How can a small protein grip a surface where acidic and basic side chains crowd around aromatic rings? Such a site on a Knr4/Smi1-like domain-containing protein from Enterobacterales asks a binder to cover nonpolar groups without leaving buried charges unpaired.

The target sequence: MMIKLVDSSPAVTADELGDIEASLGVSFPDILTSLWLISNGGKLEDGRRVYQSEKYENDIKYFLSILRANSPGLLTADGYYRTLVVDKKILPANFLPFAIDGGGFPYCMNLDDGAVYFANLESQKNIFLEQSLESFISKVITEDEAWGF

The starting minibinder, 75 residues long: NDEDADYIYARIYIDSDNNILRYIVRLRGGRLSEYYFFFNLDKEEEIDLDDLRLFLRKLARVVEEGGEIEVIDVN

Predicted starting complex, target first:
């Protein structure tokens, strides 16, 4: 599945991604580097913004850009990783934020295996959602599809 | 708690000292649904109207499904 986002932030280069990896002490999975190089943050097409599985449902406000953002209010994946993992120490070091919900709570990828979690920062629970980003994206639907009105 | 995932409700938490509203929606049938919205009511120009629309739509869904709405002042 090729993932393309709209309303993306200014493009980044592979060298810039490498510099961020070195700065954070992590290695980005290929799926995330490919996503950022194609579309640096933004929203899915066609109004798809509700992740829904048999056991979990939540909205997606936007996918995080990296390094650069269109406006000062937008979070970046590298900035939010520093905040949550390094400064506040409320996420494991192998959890990389890649999107947020309406409350600013992150969807994270486990860098060890690519699995997707939702981190509820109020309850401090990390909820497993999918084994891959592709699986996660495949279950993102519109509000009308989720709720029918 | 897994037991809570079977109930439909909305809890609206108001931080009256900071005029912030957030809420949680849970749905019945075993699906956990949690929606968080933060509105700083003192800074109207910073309210994202799409977030407000989604919040109101979720409240309507709770009412349509016979759920309860509970308002809690955390101060």
């Amino acid at each position: 599945m090729m993932i393309k986002l709209v309303d993306s932030s200014p493009a980044v280069t592979a060298d810039e991604l490498g510099d961020i990896e070195a700065s954070l002490g992590v290695s980005f999975p290929d799926i995330l580097t490919s996503l950022w190089l194609i579309s640096n943050g933004g929203k899915l097409e066609d109004g798809r913004r509700v992740y829904q599985s048999e056991k979990y449902e939540n909205d997606i406000k936007y996918f995080l850009s990296i390094l650069r953002a269109n406006s000062p209010g937008l979070l970046t994946a590298d900035g939010y990783y520093r905040t949550l993992v390094v400064d506040k120490k409320i996420l494991p070091a192998n959890f990389l934020p890649f999107a947020i919900d309406g409350g600013g709570f992150p969807y994270c990828m486990n860098l060890d295996d690519g699995a997707v979690y939702f981190a509820n920062l109020e309850s401090q629970k990390n909820i497993f959602l999918e084994q891959s980003l592709e699986s996660f994206i495949s279950k993102v639907i519109t509000e009308d599809e989720a709720w029918g009105f | 708690n897994d037991e809570d995932a079977d109930y439909i409700y909305a809890r609206i938490y108001i931080d009256s000292d900071n005029n912030i509203l957030r809420y949680i929606v849970r749905l019945r049938g075993g699906r956990l649904s949690e929606y968080y919205f933060f509105f700083n009511l003192d800074k109207e120009e910073e309210i994202d109207l799409d977030d407000l629309r989604l919040f109101l739509r979720k409240l309507a869904r709770v009412v349509e499904e016979g759920g309860e709405i509970e308002v809690i002042d955390v101060n």

The binder meets the target mainly through its third strand and its helix. All structures and binding effects here are computed estimates that experiments would have to confirm. Mutations always refer to the binder, and each variant is built on and compared with the running best, initially the starting design.

What follows from S33R/Y35H, on the third strand, where both original residues touch target E57, and Y35 also hydrogen-bonds to it and lies against target N58 and D59? The variant is a poorer predicted binder. It has no reliably modelled placement, so the cause is uncertain, but the smaller histidine may fail to reproduce the tyrosine's contacts.

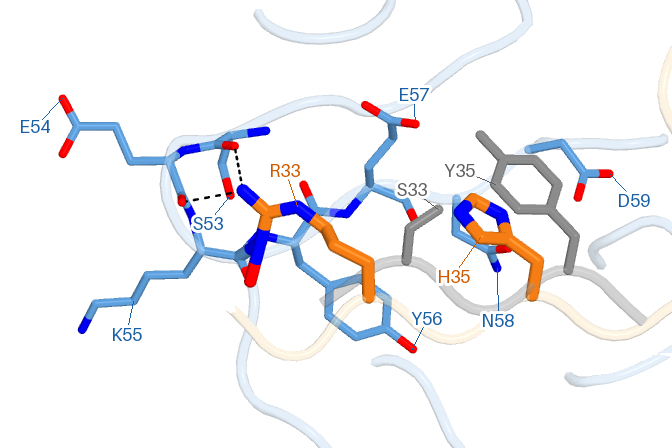
Y35H and S33R beside target S53 through D59, with old side chains gray, new ones orange and target residues blue. Each close-up shows one of several predicted models, with close polar atoms joined by dashes; the text goes by what most predictions agree on, which may be fewer bonds.

How does S33N/R57F/A60R fare? Binder S33 touches target E57; on the helix, R57 forms salt bridges with target E143 and D144 and rests on W147 and F149, while binder A60 also touches that last ring. This variant is expected to be a weaker binder. Its contacts are uncertain, though phenylalanine cannot replace the salt bridges.

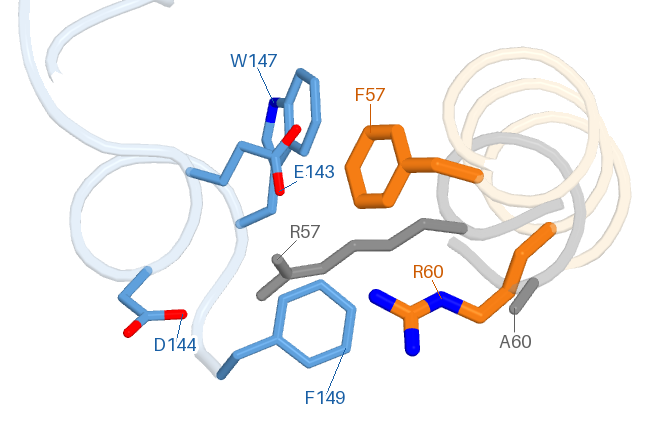
R57F and A60R near target E143, D144, W147 and F149.

What about L32Y/K58V? Binder L32 pairs its backbone with target K55 and E57 and leans on Y56, while binder K58 lies against target W147. The score is essentially unchanged. Both replacements keep these contacts, plausibly because backbone pairing accepts various side chains and valine supplies hydrocarbon much as lysine's stem does.

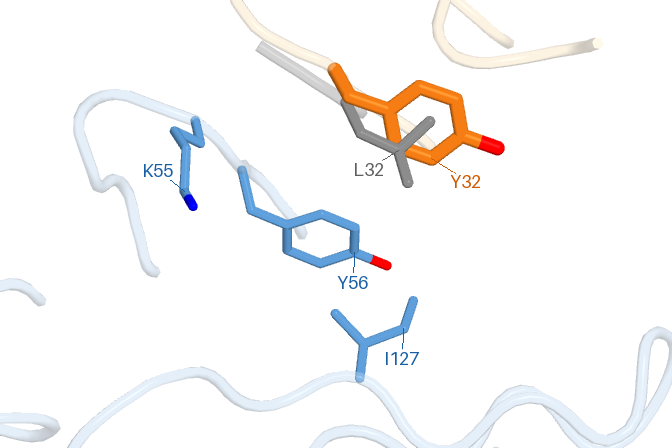
L32Y with target K55, Y56 and I127.

What happens with L32D/Y36Q/L54F? Besides the strand-pairing L32, this alters Y36, which contacts target G103, F105, N120 and E122, and helix residue L54, which meets target D59, E143 and W147. The result is inferior by the score. No dependable arrangement emerges; the two polar replacements may sacrifice packing along the strand.

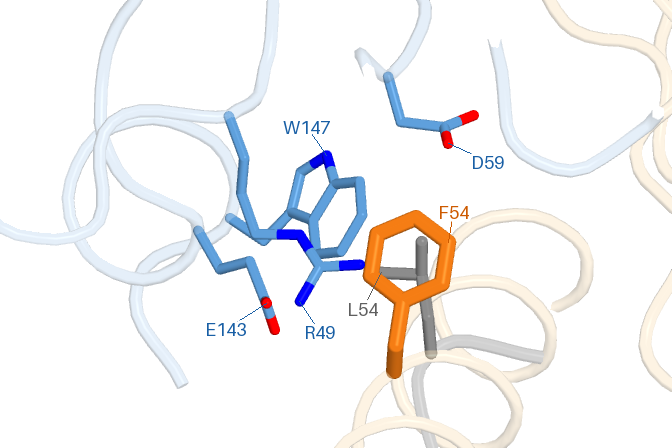
L54F among target R49, D59, E143 and W147.

What does D51S/F55L/E68D do, given that D51 forms a salt bridge with target K61 and the other two make no lasting target contact? It yields a poorer predicted binder. With its position on the target unresolved, either the missing charge or a change within the binder could be responsible.

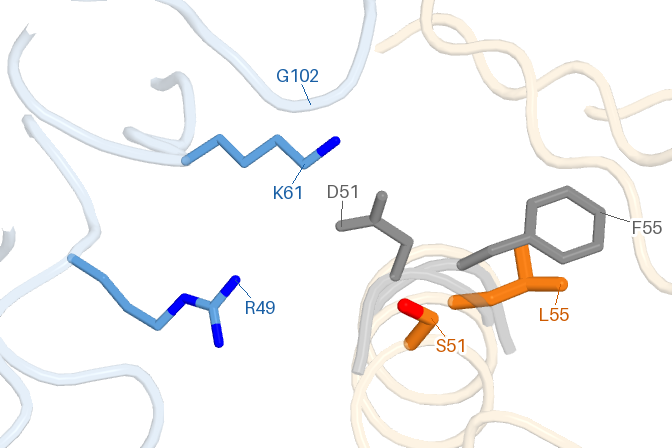
D51S and F55L with target R49, K61 and G102.

How does the site respond to L32F/R57E/R61E? Binder L32 leans on target Y56, and both helix arginines cover target W147 and F149, R57 pairing with target E143 and D144, and R61 with target E57. The variant is expected to be a much weaker binder. No trustworthy complex is modelled, and repulsion between the new glutamates and the target's acids is a likely cause.

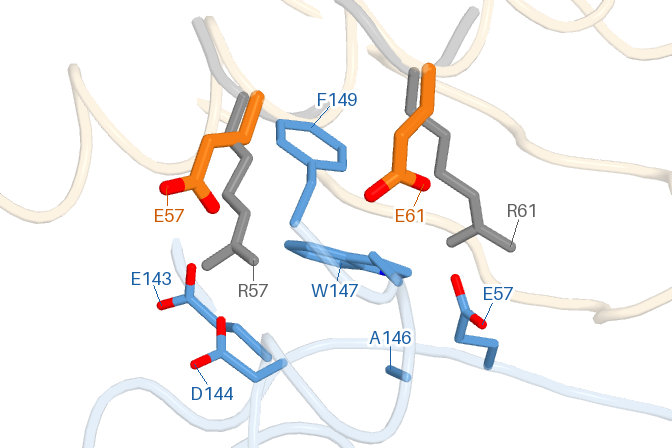
R57E and R61E, overlaid on the earlier design's pose, near target E57, E143, D144, W147 and F149.

What comes of S33K/E34H/R53D? Binder S33 touches target E57, E34 hydrogen-bonds to target N120, and R53 pairs with target E143 while sitting near the like-charged target R49. By the score, the variant is inferior. Its geometry is unclear, but aspartate could turn an attraction to target E143 into a repulsion.

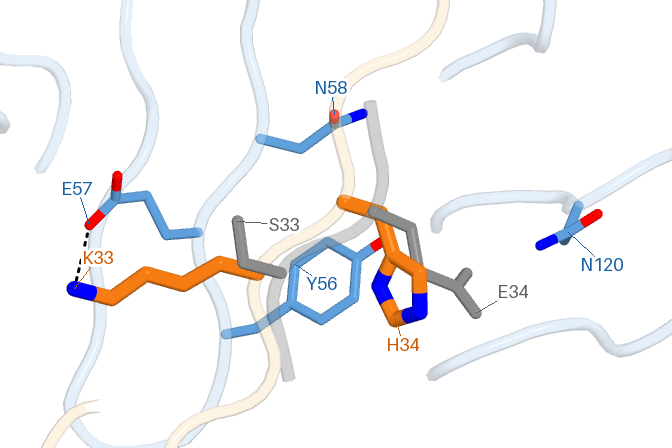
E34H and S33K beside target Y56, E57, N58 and N120.

And R31D/R61E? Binder R31 lies across target Q52, K55, Y56 and E57 and hydrogen-bonds to the S53 backbone, while binder R61 pairs with target E57. A weaker binder is expected. The new contacts cannot be assigned, although placing two more acids near target E57 is probably unfavorable.

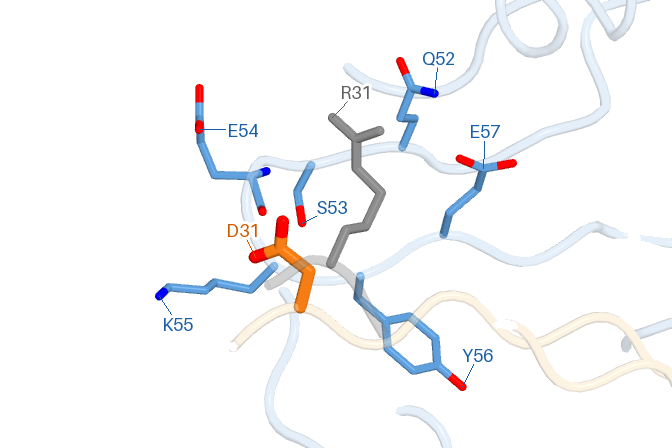
R31D alongside target Q52 through E57.

What is the effect of Y36N/K58F, where Y36 rests on target F105, N120 and E122, and K58 on target W147? Predicted binding stays about level. Binder N36 keeps the backbone bond to target G103 and the F105 contact, adding a hydrogen bond to target D101 that may offset the lost ring. Binder F58 still covers target W147.

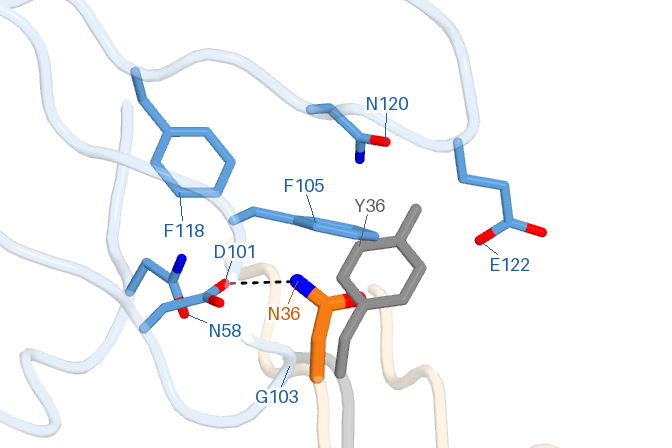
Y36N near target D101, G103, F105, N120 and E122.

Where does D50Q/R57I lead, when D50 pairs with target R49, and R57 with target E143 and D144? It gives a poorer predicted binder. The model offers no firm placement, but neither new side chain can form a salt bridge, and hydrocarbon alone may not suffice at binder position 57.

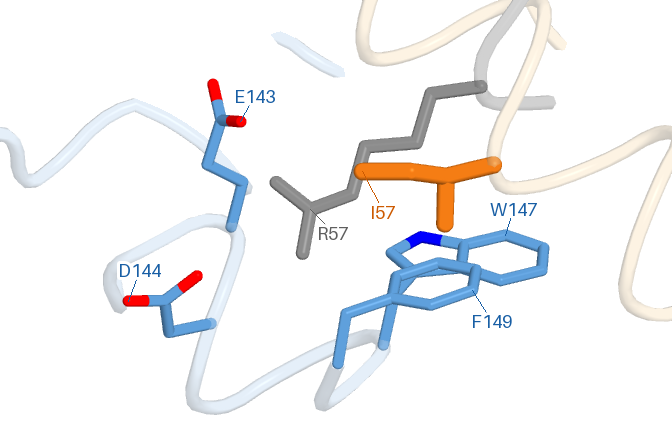
R57I with target E143, D144, W147 and F149.

How does S33V/L54F compare? Binder S33 touches target E57, and L54 sits against target D59, E143 and W147. The variant scores about the same as the running best. Valine keeps its neighbor, while binder F54 reaches target R49 and V50 but leaves W147. New backbone bonds appear as the bridge from binder D50 to target R49 disappears, so gains and losses may cancel.

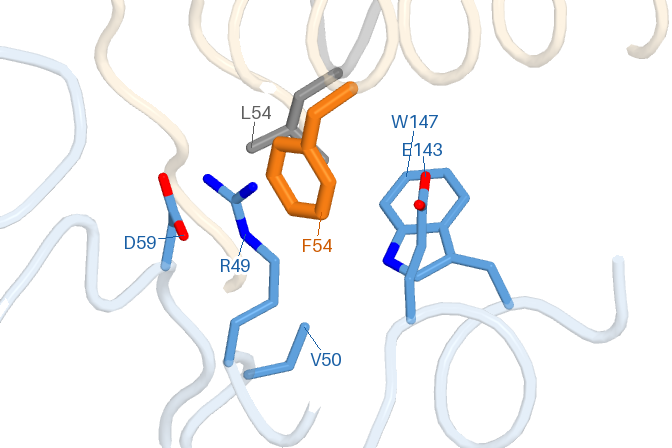
L54F amid target R49, V50, D59, E143 and W147.

What results from E34Q/Y35R/R57E? Binder E34 and Y35 hydrogen-bond to target N120 and E57 respectively, and binder R57 bridges target E143 and D144. This combination is inferior by the score. It lacks a well-defined docking position; charge reversal beside two target acids is a plausible cause, as is losing the tyrosine.

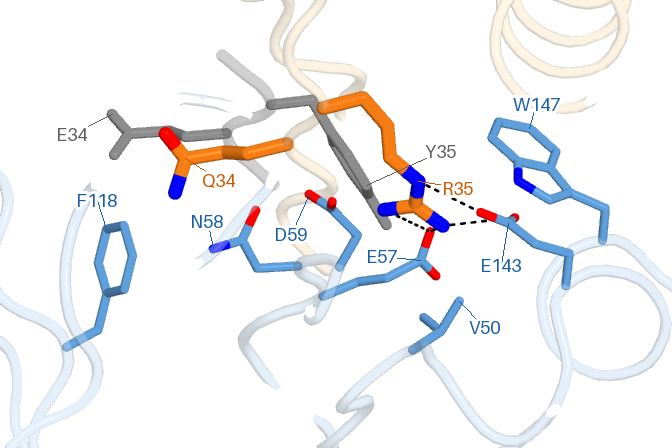
Y35R and E34Q near target E57, N58, D59 and W147.

What about R22F/L54F? On the second strand, R22 forms a salt bridge with target E122, while L54 contacts target D59, E143 and W147. The variant is expected to be a much stronger binder and becomes the running best, carrying both mutations forward. Binder F54 contacts target R49, V50, D59 and E143, whereas binder F22 has no persistent target partner. Elsewhere, binder R26 meets target W147 and binder E34 hydrogen-bonds to target Y56. Because L54F brings no gain alongside S33V, R22F may matter, perhaps through the binder's own fold, but the contacts do not explain so large a change.

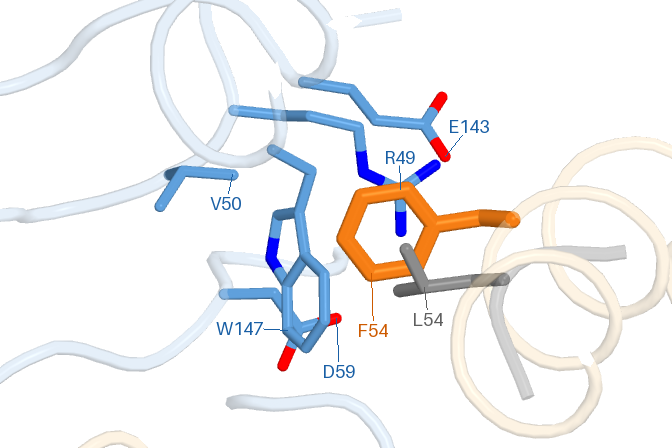
L54F and target R49, V50, D59, E143 and W147.

What does L32I/F55L/K58L do on this background? Binder L32 pairs with the target backbone and touches Y56, binder F55 has no stable target contact, and binder K58 now bridges to target E143 while lying on W147 and F149. The variant is superior by the score, and all three mutations enter the running best. Binder I32 retains the backbone bonds, L55 still lacks a steady partner, and L58 rests on target W147. Leucine may suit that ring better than lysine, though its contribution is not isolated.

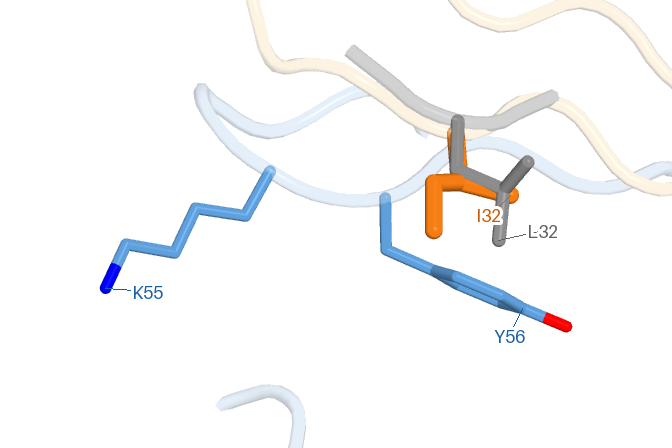
L32I next to target K55 and Y56.

How does L21G/R31A/L58Y turn out? Second-strand L21 only grazes target G103 and E122, binder R31 spans target Q52 through Y56, and binder L58 touches target W147. This is a far poorer predicted binder. Binder A31 reaches only target K55, although binder Y58 gains a hydrogen bond to target W147. Lost loop coverage is a likely cost, and glycine may also loosen the binder's sheet.

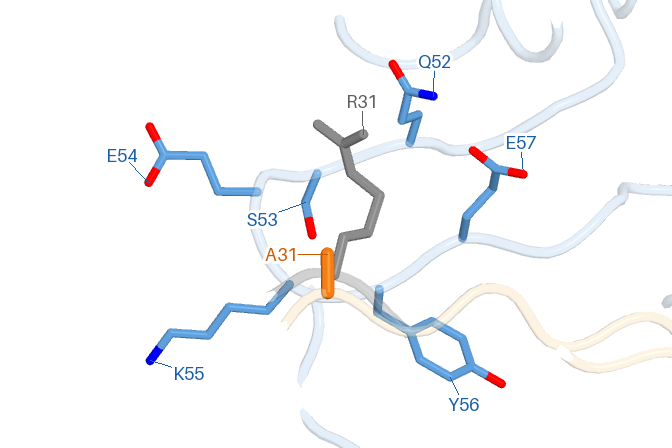
R31A beside target Q52 through E57.

What follows from E34N/L58K, with E34 now hydrogen-bonding to and resting against target Y56, and L58 on target W147? The variant is expected to be a weaker binder. Binder N34 keeps only its backbone bond to target E57, while binder K58 regains the bridge to target E143. That bridge apparently cannot make up for losing the Y56 contacts, the leucine, or both.

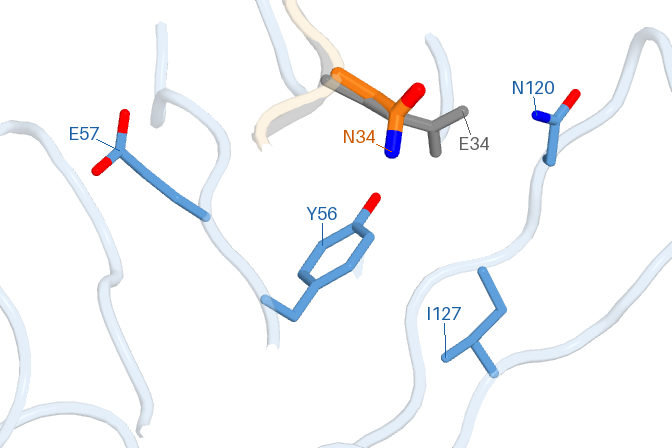
E34N with target Y56, E57, N120 and I127.

What happens with A5E/F54L? Loop residue A5 has no regular target contact, whereas F54 now touches target R49, V50, D59, E143, W147 and F149. The variant is a comparable predicted binder and is not carried forward. Binder E5 finds no steady partner and L54 touches only target E143, suggesting that the ring's broad reach contributes less than it appears to.

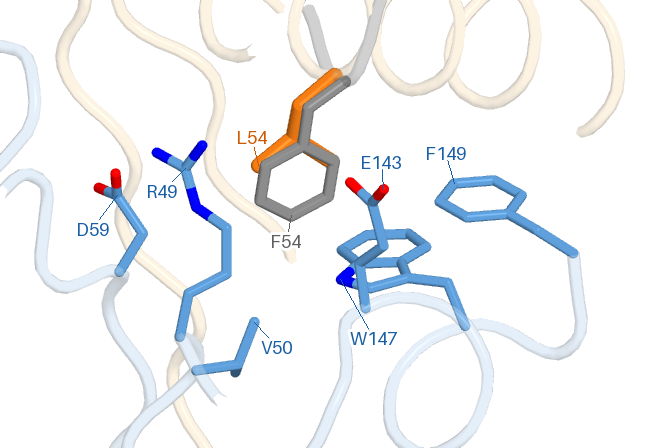
F54L among target R49, V50, D59, E143, W147 and F149.

How does D50P/R57K fare, where D50 now just brushes target R49, and R57 bridges target E143 and D144 while touching F149? The score hardly moves, and the running best stands. Proline still skims target R49, and lysine retains target E143 and F149, which suggests that positive charge matters more here than arginine's particular shape.

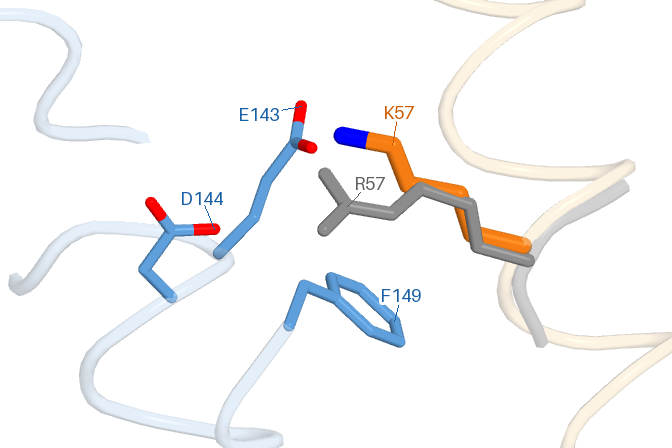
R57K near target E143, D144 and F149.

The best design overall, a far better predicted binder than the start, carries R22F/L32I/L54F/F55L/K58L: NDEDADYIYARIYIDSDNNILFYIVRLRGGRISEYYFFFNLDKEEEIDLDDLRFLLRLLARVVEEGGEIEVIDVN

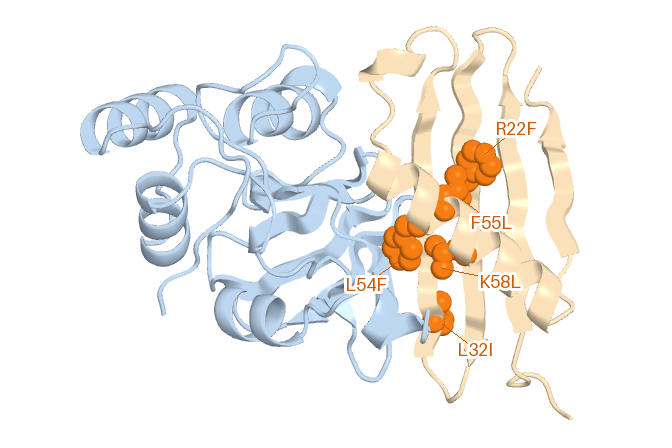
The final complex, with the target pale blue, the binder pale orange and side chains that differ from the start as orange spheres.

The predictions favor a binder whose strand pairs with the backbone of target K55 and E57 through binder positions 32 and 34. Along that binder strand, they favor a long arginine at 31 to cover the target loop, a hydrophobic residue at 32, glutamate at 34 to engage target Y56, and tyrosine at 35 against target E57 through D59. Position 33 accepts serine or valine, and 36 accepts tyrosine or asparagine with its backbone bonded to target G103.

On the binder helix, they favor arginine or lysine at 57 facing target E143, arginine at 61 over target W147 and F149, and a nonpolar residue such as leucine at 58. Position 54 takes leucine or phenylalanine. Phenylalanine at binder position 22 accompanies the largest predicted gain despite lacking steady target contact.

The predictions disfavor acids at binder positions 31, 53, 57 and 61, basic residues at 33, and loss of binder R31, Y35 or the positive charge at 57. Since every variant combines mutations, each of these preferences remains an inference.